The target is a type II toxin-antitoxin system RelE/ParE family toxin from Candidatus Woesearchaeota archaeon.

Target sequence: MYAVFRTEKFDKELIKQFSKEEQRRVENFEKKQLAENPHVGDPLGHMFFREKKVGGKRVYFLIYDDVRAVLMVAVSDKKAQQETIDEIKGRLEDYHEIVKESIKQHGEYGHP

Starting binder sequence: MSEAERIRARIRALEARIRELRKEVGMTPDGIYRYEYDGEDSAGFRLRQANAEVFRLERKLARLEQ

Here is the predicted structure of the unmutated complex.
Amino acid sequence: MYAVFRTEKFDKELIKQFSKEEQRRVENFEKKQLAENPHVGDPLGHMFFREKKVGGKRVYFLIYDDVRAVLMVAVSDKKAQQETIDEIKGRLEDYHEIVKESIKQHGEYGHP
Amino acid sequence: MSEAERIRARIRALEARIRELRKEVGMTPDGIYRYEYDGEDSAGFRLRQANAEVFRLERKLARLEQ
């Protein structure tokens, strides 16, 4: 099982840009797919950096196999896709370290 | 008190609650937390619900001030 993390920015953008139905689809995707096997969606230059389309919008996530975690980092519409990808790429190492530190603080990695 | 003033007061109260909820979910200074699927009484669900309410109130406030 993979632990699923979110950024608060992801939460806020989901609220602003996605219908309640679309928000439920994202939650089901996290719970039913990403937590089981996150190696889905379209790779974005790195095999660990993926997008999934939901309606005409996209969610972006990072897969950390070393700590069995997934981070939901951003959403966008089609128009903002490239800008969003570029912003995430500028912070890849930062995100990985933050997730590892969060797991270390909580001691929850590998908990059944 | 005007409607706008009541909305601003409500937003401030929610922002205070959001700060508490961030601590409850173990949110990092960079705004990252573990998402739990524990239904409607989880701190994560309550955090998202509070953020959604602030968004709705901010939109309402913007319309009142047009």

All structures and binding outcomes here are computed, and none has been checked by experiment.

Q: In the starting binder, our initial baseline, Asp30 rests on target Ile98 and Leu47 makes no lasting contact. Could you help me understand how changing aspartate 30 to serine and leucine 47 to valine affects recognition of the target?

A: Predicted recognition suffers greatly, so the baseline stands. Ser30 still meets Ile98, but binder Ile32 trades target Phe5 for Val99 and Ser102. Either swap may have shifted how the binder's strand sits.

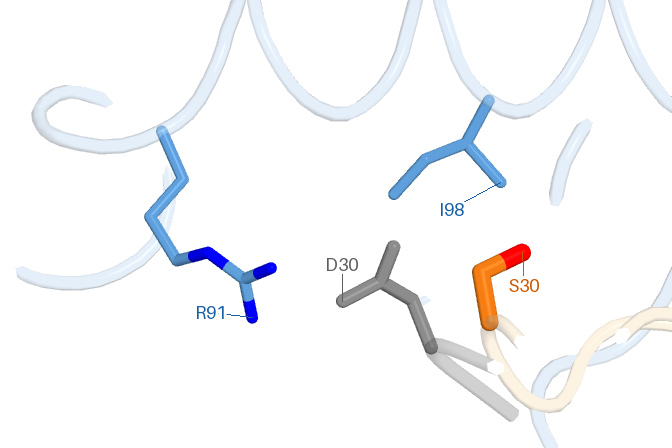
Aspartate 30 to serine near target Arg91 and Ile98, with the old side chain gray, the new one orange and target residues blue. Each close-up shows one of several predicted models, with close polar atoms joined by dashes; some don't hold up in repeat predictions, and the text doesn't count them.

Q: On the binder's second helix, Gln49 has no regular partner and Phe55 lies against target Ile15 and Lys16. What's the binding verdict on glutamine 49 to alanine with phenylalanine 55 to tyrosine?

A: Favorable: stronger predicted binding, and this mutant becomes the baseline. Tyr55 keeps both partners, Ala49 gains none, and binder Tyr37 loses target Glu30. These contacts don't explain the gain, though alanine may steady the helix.

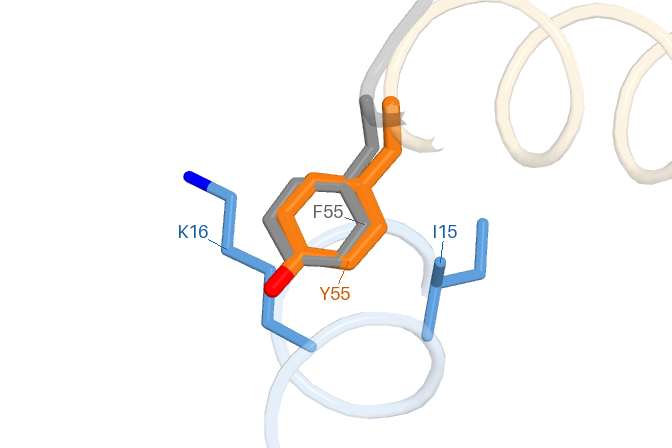
Phenylalanine 55 to tyrosine beside target Ile15 and Lys16.

Q: Binder Asn51, on the same helix, only grazes target Glu8, Lys12 and Ile15. Good or bad for binding: asparagine 51 to histidine?

A: Good, by prediction, and the swap is kept. His51 hydrogen-bonds to Glu8 and sits against both Glu8 and Lys12. The larger polar ring probably spans a gap that asparagine leaves open.

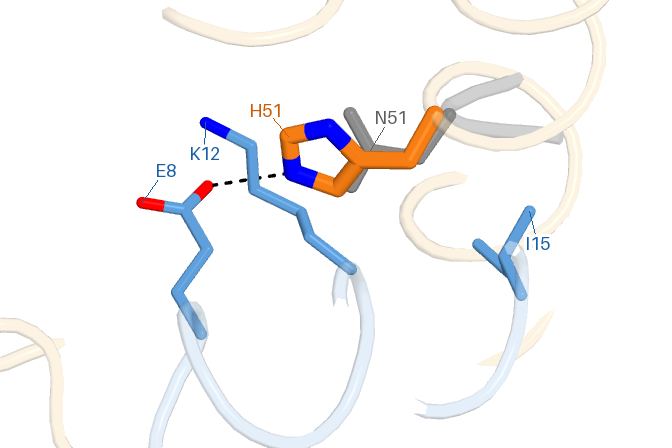
Asparagine 51 to histidine beside target Glu8, Lys12 and Ile15.

Q: The binder's loop residue Tyr37 touches target Glu27, Glu30 and Lys31, and hydrogen-bonds to the Lys31 backbone. If the baseline acquires the swap tyrosine 37 to valine, which way does binding move?

A: Probably nowhere; the prediction stays flat and Tyr37 remains. Val37 touches target Val4 and Lys31 without the hydrogen bond, suggesting that the ring and its bond are dispensable.

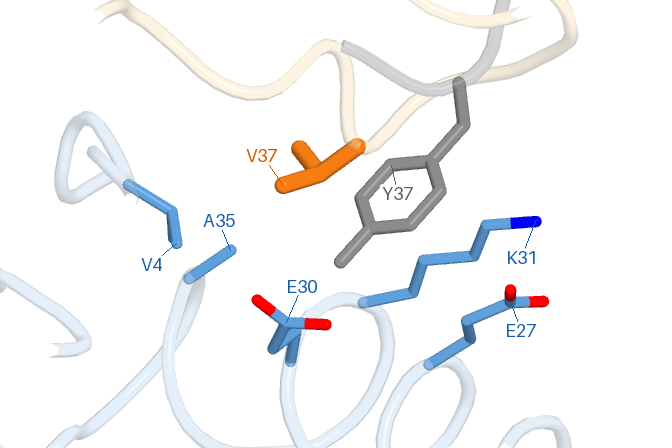
Tyrosine 37 to valine among target Val4, Glu27, Glu30 and Lys31.

Q: Arg22, on the binder's first helix, forms a salt bridge with target Glu8. On the binder's strand, Ile32 nestles against target Phe5, Thr7, Leu71 and Ile98, while Arg34 touches target Ala3 and Phe5 and pairs with Glu108. Would arginine 22 to glutamine, isoleucine 32 to phenylalanine and arginine 34 to lysine make the binder better?

A: Probably not; the modelled mutant looks far worse and is dropped. Both salt bridges vanish, though Gln22 hydrogen-bonds to Glu8. Phe32 loses Phe5 and reaches target Tyr95 and Val99. Lost charge pairing or an oversized ring could be responsible.

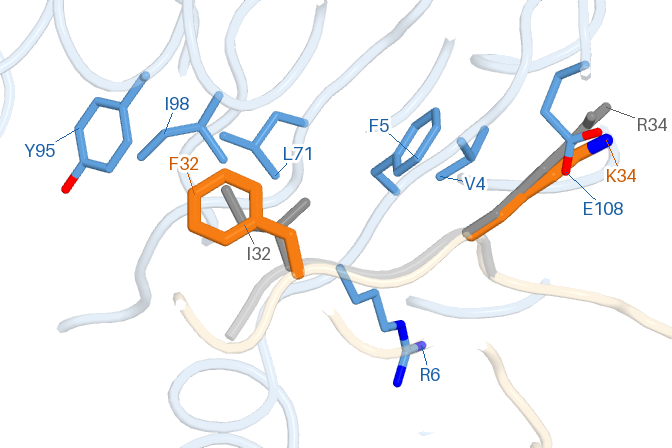
Isoleucine 32 to phenylalanine and arginine 34 to lysine near target Phe5, Leu71, Tyr95, Ile98 and Glu108.

Q: Binder Tyr33 lies against target Arg6 and Asp11, pairing backbones with the first and hydrogen-bonding to the second. Binder Tyr37 meets target Glu27, Glu30 and Lys31. Could tyrosine 33 to histidine and tyrosine 37 to serine give a tighter hold?

A: No, a looser hold is predicted, and both tyrosines stay. His33 keeps the hydrogen bonds but loses packing against Asp11, Ser37 touches only Lys31, and binder Ile32 exchanges target Phe5 for Val99. The smaller side chains may cover too little surface.

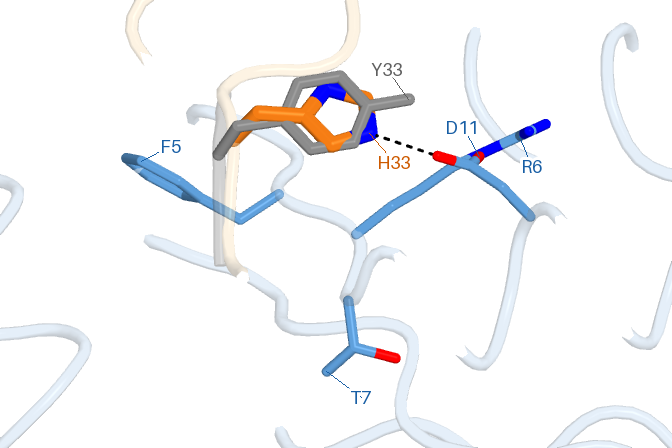
Tyrosine 33 to histidine beside target Arg6 and Asp11.

Q: Binder Tyr37 lies against two target acids, Glu27 and Glu30, as well as Lys31. I wonder, how does changing tyrosine 37 to arginine affect recognition?

A: Modelled recognition looks essentially the same, so the baseline holds. Arg37 touches only Lys31 and forms no salt bridge. Nearby acids apparently do not guarantee a partner for a positive charge.

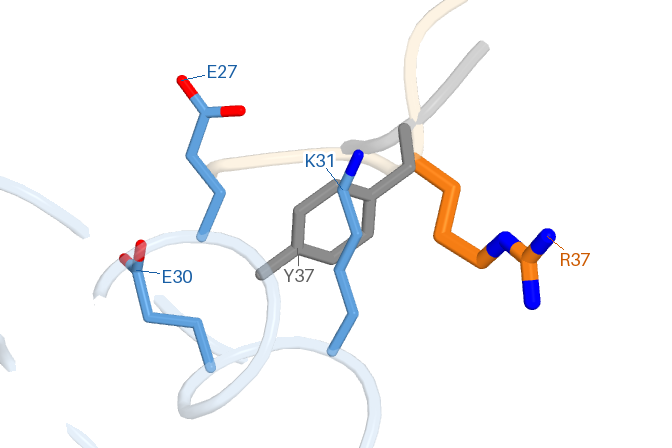
Tyrosine 37 to arginine beside target Glu27, Glu30 and Lys31.

Q: Binder Tyr35 pairs backbones with target Val4, touches Val4, Arg6, Glu27 and Glu30, and hydrogen-bonds to Glu27. Binder Tyr37 meets target Glu27, Glu30 and Lys31. What's the verdict on tyrosine 35 to phenylalanine with tyrosine 37 to isoleucine?

A: Indifferent: no real change in computed binding, and neither swap is kept. Phe35 loses only the Glu27 hydrogen bond, while Ile37 retains just Lys31. The Tyr35 hydroxyl seems to add little.

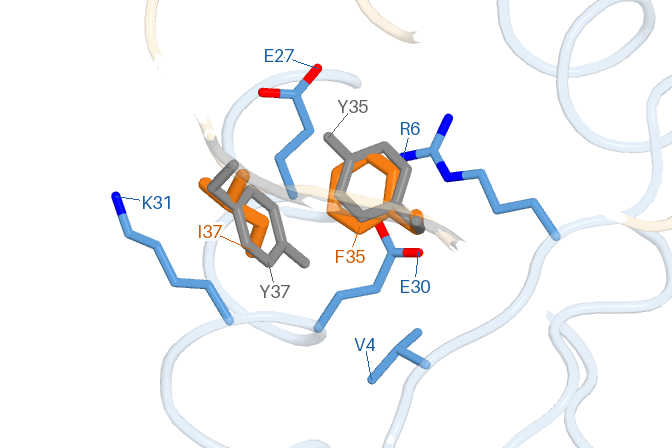
Tyrosine 35 to phenylalanine and tyrosine 37 to isoleucine near target Val4, Arg6, Glu27, Glu30 and Lys31.

Q: Binder Gly31 pairs backbones with target Glu8, while binder His51 hydrogen-bonds to that glutamate and touches target Lys12. Good or bad for binding: glycine 31 to asparagine with histidine 51 to leucine?

A: Very bad, in the prediction, and the mutant is discarded. Asn31 keeps the backbone bond, Leu51 leaves Glu8 to sit on target Lys12 and Ile15, and binder Ile32 adds target Val99 and Ser102. Losing histidine's hydrogen bond may hurt, as may putting a side chain where glycine has none.

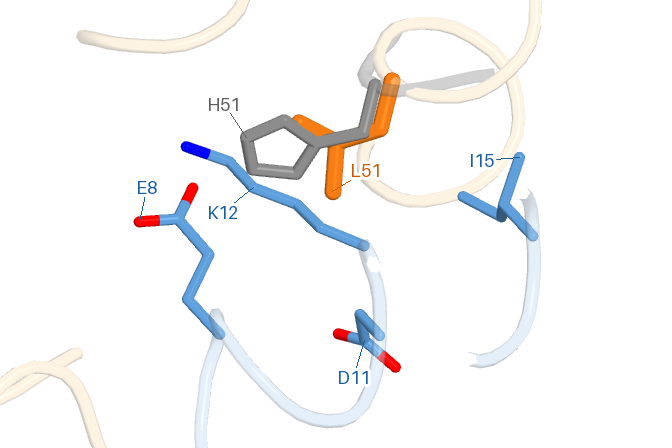
Histidine 51 to leucine beside target Glu8, Asp11, Lys12 and Ile15.

Q: Binder Arg34 meets target Ala3, Phe5 and Glu108, and binder Tyr37 meets target Glu27, Glu30 and Lys31. Arg48, on the binder's second helix, touches target Asp11 close to the target's positive Arg6. Given arginine 34 to glutamine, tyrosine 37 to leucine and arginine 48 to phenylalanine, which direction would binding move?

A: Upward, the prediction says, and all three swaps enter the baseline. Phe48 settles against target Asp11, Leu14, Ile15 and Gln23. Gln34 keeps only Phe5, and Leu37 touches target Val4, Glu30 and Lys31, while binder Tyr35 loses its packing against the first two. Replacing a repelled charge with a ring on a partly hydrophobic patch plausibly helps, but no mutant isolates that swap.

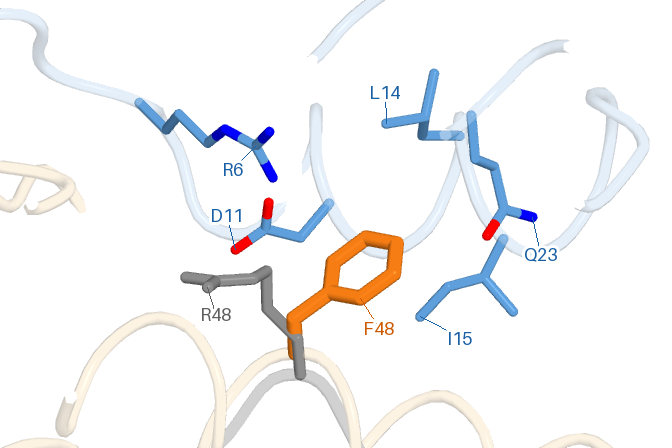
Arginine 48 to phenylalanine among target Arg6, Asp11, Leu14, Ile15 and Gln23.

Q: Binder Gly31 bonds to the backbone of target Glu8, and binder Ile32 sits among target Phe5, Thr7, Leu71, Tyr95 and Ile98. Would glycine 31 to asparagine and isoleucine 32 to glutamate improve the binder?

A: Probably not; predicted binding is far worse, and the baseline stays. The mutant cannot be placed reliably on the target. Burying a charge in that hydrophobic pocket is probably costly, and Asn31 may add to the harm.

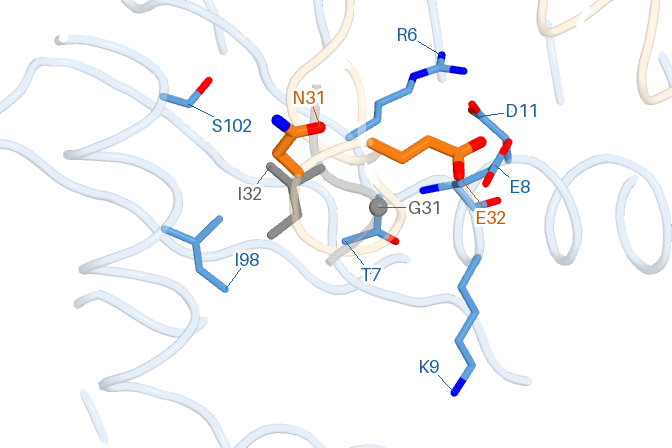
Isoleucine 32 to glutamate and glycine 31 to asparagine, laid onto the baseline's pose near target Thr7, Glu8 and Ile98.

Q: Binder Asp30 touches target Ile98, binder Tyr33 engages target Arg6 and Asp11, and binder Leu47 brushes target Glu8. Could aspartate 30 to glycine, tyrosine 33 to leucine and leucine 47 to histidine tighten the hold?

A: No, a much looser hold is expected, and none is kept. No trustworthy bound arrangement emerges, so the new contacts are unknown. Leucine's side chain cannot hydrogen-bond to Asp11, and glycine may slacken the loop leading into the strand.

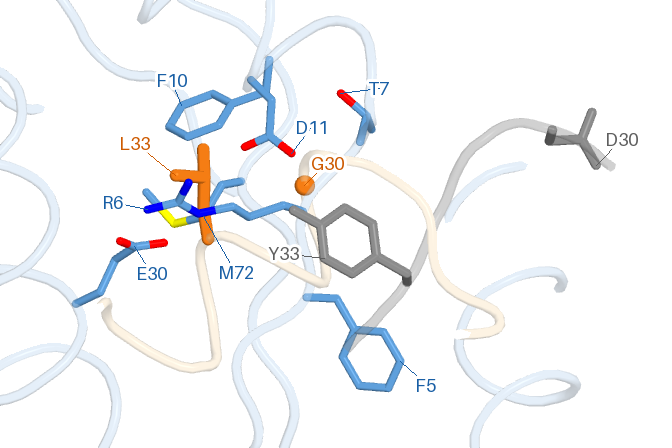
Tyrosine 33 to leucine and aspartate 30 to glycine, overlaid on the baseline's pose near target Phe5, Arg6 and Asp11.

Q: Binder Arg22 pairs with target Glu8, binder Ile32 fills the pocket around target Leu71, and binder Phe48 covers the patch around target Leu14 and Ile15. Can you explain what arginine 22 to histidine, isoleucine 32 to aspartate and phenylalanine 48 to asparagine do to recognition?

A: Computed recognition suffers severely, leaving the baseline in place. Where the mutant sits is uncertain. Two hydrophobic side chains turn polar and a salt bridge is probably lost, any of which could contribute.

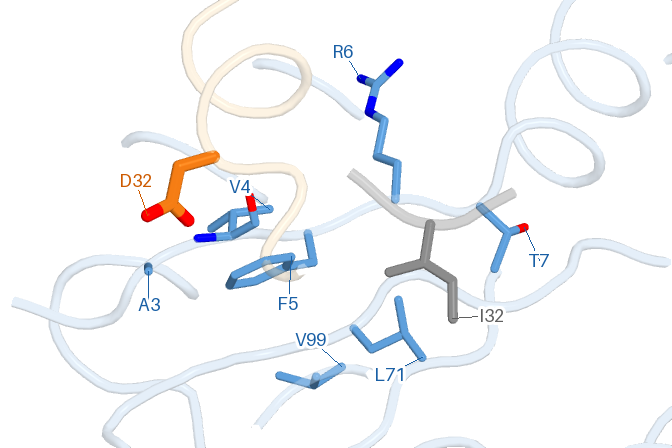
Isoleucine 32 to aspartate, laid onto the baseline's pose near target Phe5, Thr7, Leu71 and Val99.

Q: Binder Asp30 rests on target Ile98, binder Tyr33 on target Arg6 and Asp11, and binder Leu37 on target Val4, Glu30 and Lys31. What's the verdict on aspartate 30 to glutamine, tyrosine 33 to glutamate and leucine 37 to alanine?

A: Unfavorable: much weaker predicted binding, so the mutant is set aside. There is no dependable complex to inspect, but Glu33 lacks the ring and may be repelled by Asp11.

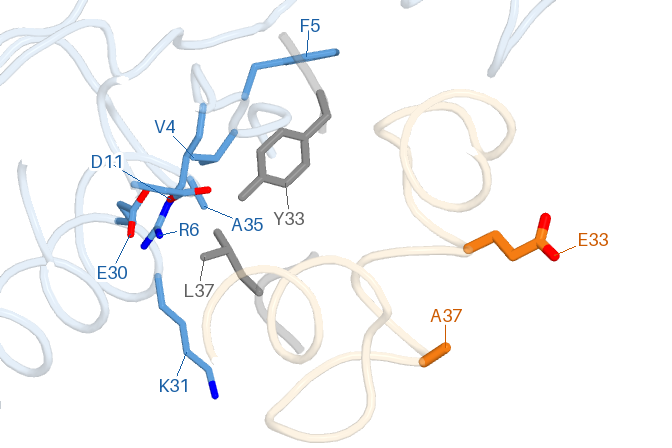
Tyrosine 33 to glutamate and leucine 37 to alanine, overlaid on the baseline's pose near target Val4, Arg6, Asp11 and Lys31.

Q: Binder Leu37 contacts target Val4, Glu30 and Lys31. Good or bad for binding: leucine 37 to valine?

A: Neither, as modelled, and Leu37 stays. Val37 reaches the same partners, so leucine's extra length appears unnecessary.

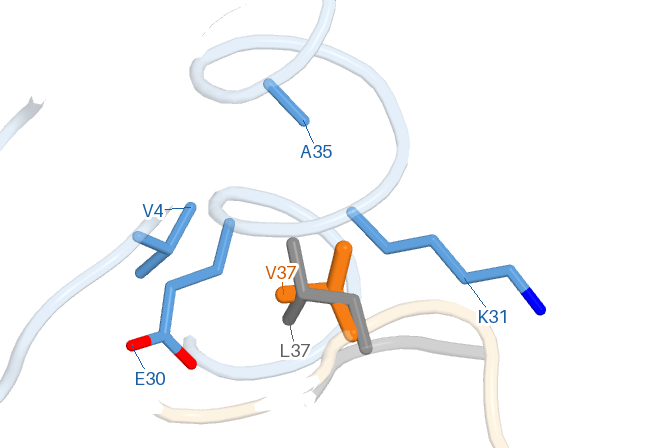
Leucine 37 to valine beside target Val4, Glu30 and Lys31.

Q: Binder Asp30 meets target Ile98, binder Tyr35 meets target Val4, Arg6 and Glu27, and binder Leu37 meets target Val4, Glu30 and Lys31. If the baseline takes on aspartate 30 to valine, tyrosine 35 to glutamate and leucine 37 to aspartate, where does binding go?

A: Steeply downward, by prediction, and nothing is carried forward. The mutant finds no convincing position on the target. Its two new acids would face Glu27 and Glu30, making repulsion a plausible cause.

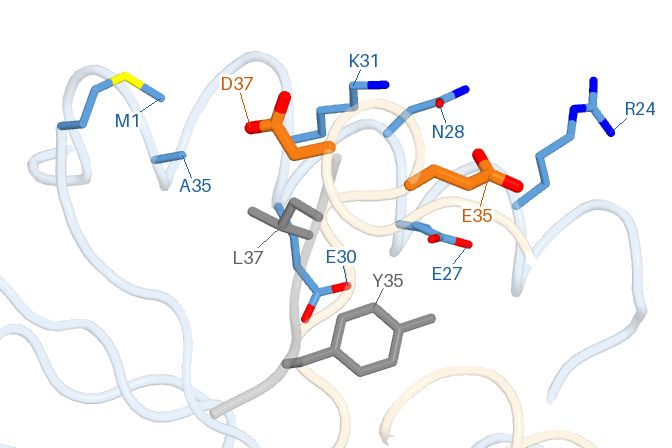
Tyrosine 35 to glutamate and leucine 37 to aspartate, laid onto the baseline's pose near target Glu27, Glu30 and Lys31.

Q: Binder Tyr33 engages target Arg6 and Asp11, and Ala52 on the binder's second helix touches target Ile15. Would tyrosine 33 to tryptophan and alanine 52 to leucine make the binder better?

A: Probably not; modelled binding looks worse, and both swaps are dropped. Trp33 keeps its hold on Arg6 but loses Asp11 entirely. Leu52 still touches Ile15, and binder Tyr35 regains packing against target Val4 and Glu30. The lost Asp11 contact is a likely cost, although extra bulk at 52 could also matter.

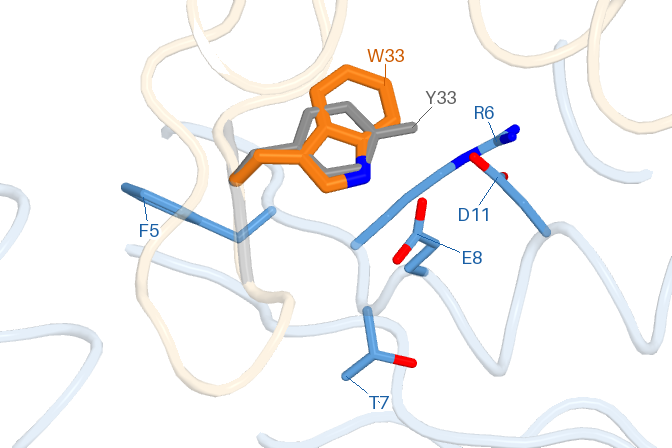
Tyrosine 33 to tryptophan beside target Arg6 and Asp11.

Q: Binder Gln34 lies on target Phe5, and binder Tyr55 on target Ile15 and Lys16. Could glutamine 34 to tyrosine and tyrosine 55 to leucine give a tighter hold?

A: No, the predicted hold stays similar, and the baseline is unchanged. Tyr34 adds target Ala3, Tyr109 and Gly110, hydrogen-bonding to the Gly110 backbone. Leu55 keeps both partners, while binder Ile32 loses target Thr7. Contacts with the target's tail may be worth little, or the swaps may offset each other.

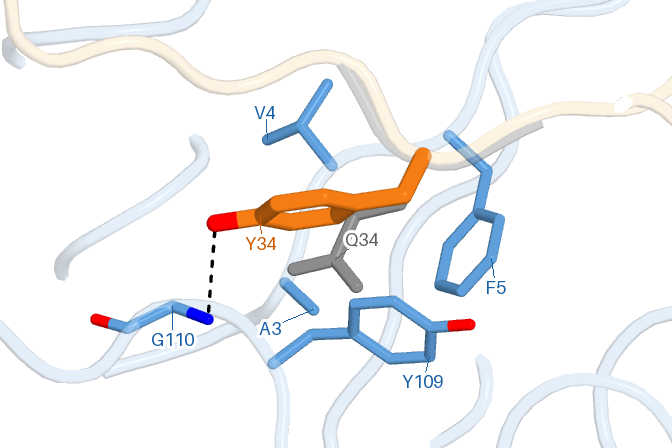
Glutamine 34 to tyrosine near target Ala3, Phe5, Tyr109 and Gly110.

The best design carries Gln34, Leu37, Phe48, Ala49, His51 and Tyr55. Its interface is confidently modelled, and it is predicted to bind far better than the start.

Final binder sequence: MSEAERIRARIRALEARIRELRKEVGMTPDGIYQYELDGEDSAGFRLFAAHAEVYRLERKLARLEQ

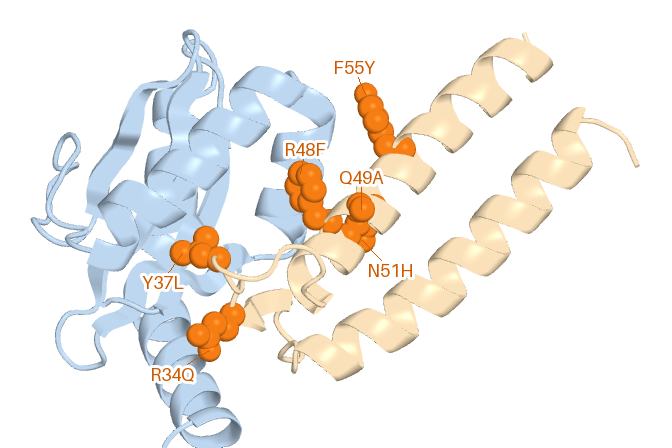
The final complex, with the target pale blue, the binder pale orange and side chains that differ from the start as orange spheres.

The predictions favor a binder that pairs with the target's strand, using the backbones of Gly31, Tyr33 and Tyr35 against target Glu8, Arg6 and Val4. Along that stretch, they favor a branched hydrophobic isoleucine at 32 for the pocket of target Phe5, Leu71, Tyr95 and Ile98, a tyrosine at 33 that both touches and hydrogen-bonds to target Asp11, and an aromatic ring at 35.

From the binder's helices, the preferred design brings Arg22 and a hydrogen-bonding His51 to target Glu8, and surrounds target Ile15 with a hydrophobic ring at 48, a small Ala52 and a large side chain at 55. Binder positions 34, 37 and 55 appear to allow some variety.

The predictions discourage acids at binder positions 32, 33 and 35, larger rings at 32 and 33, and replacing Asp30 or Gly31, though each of these warnings comes from mutants with more than one swap.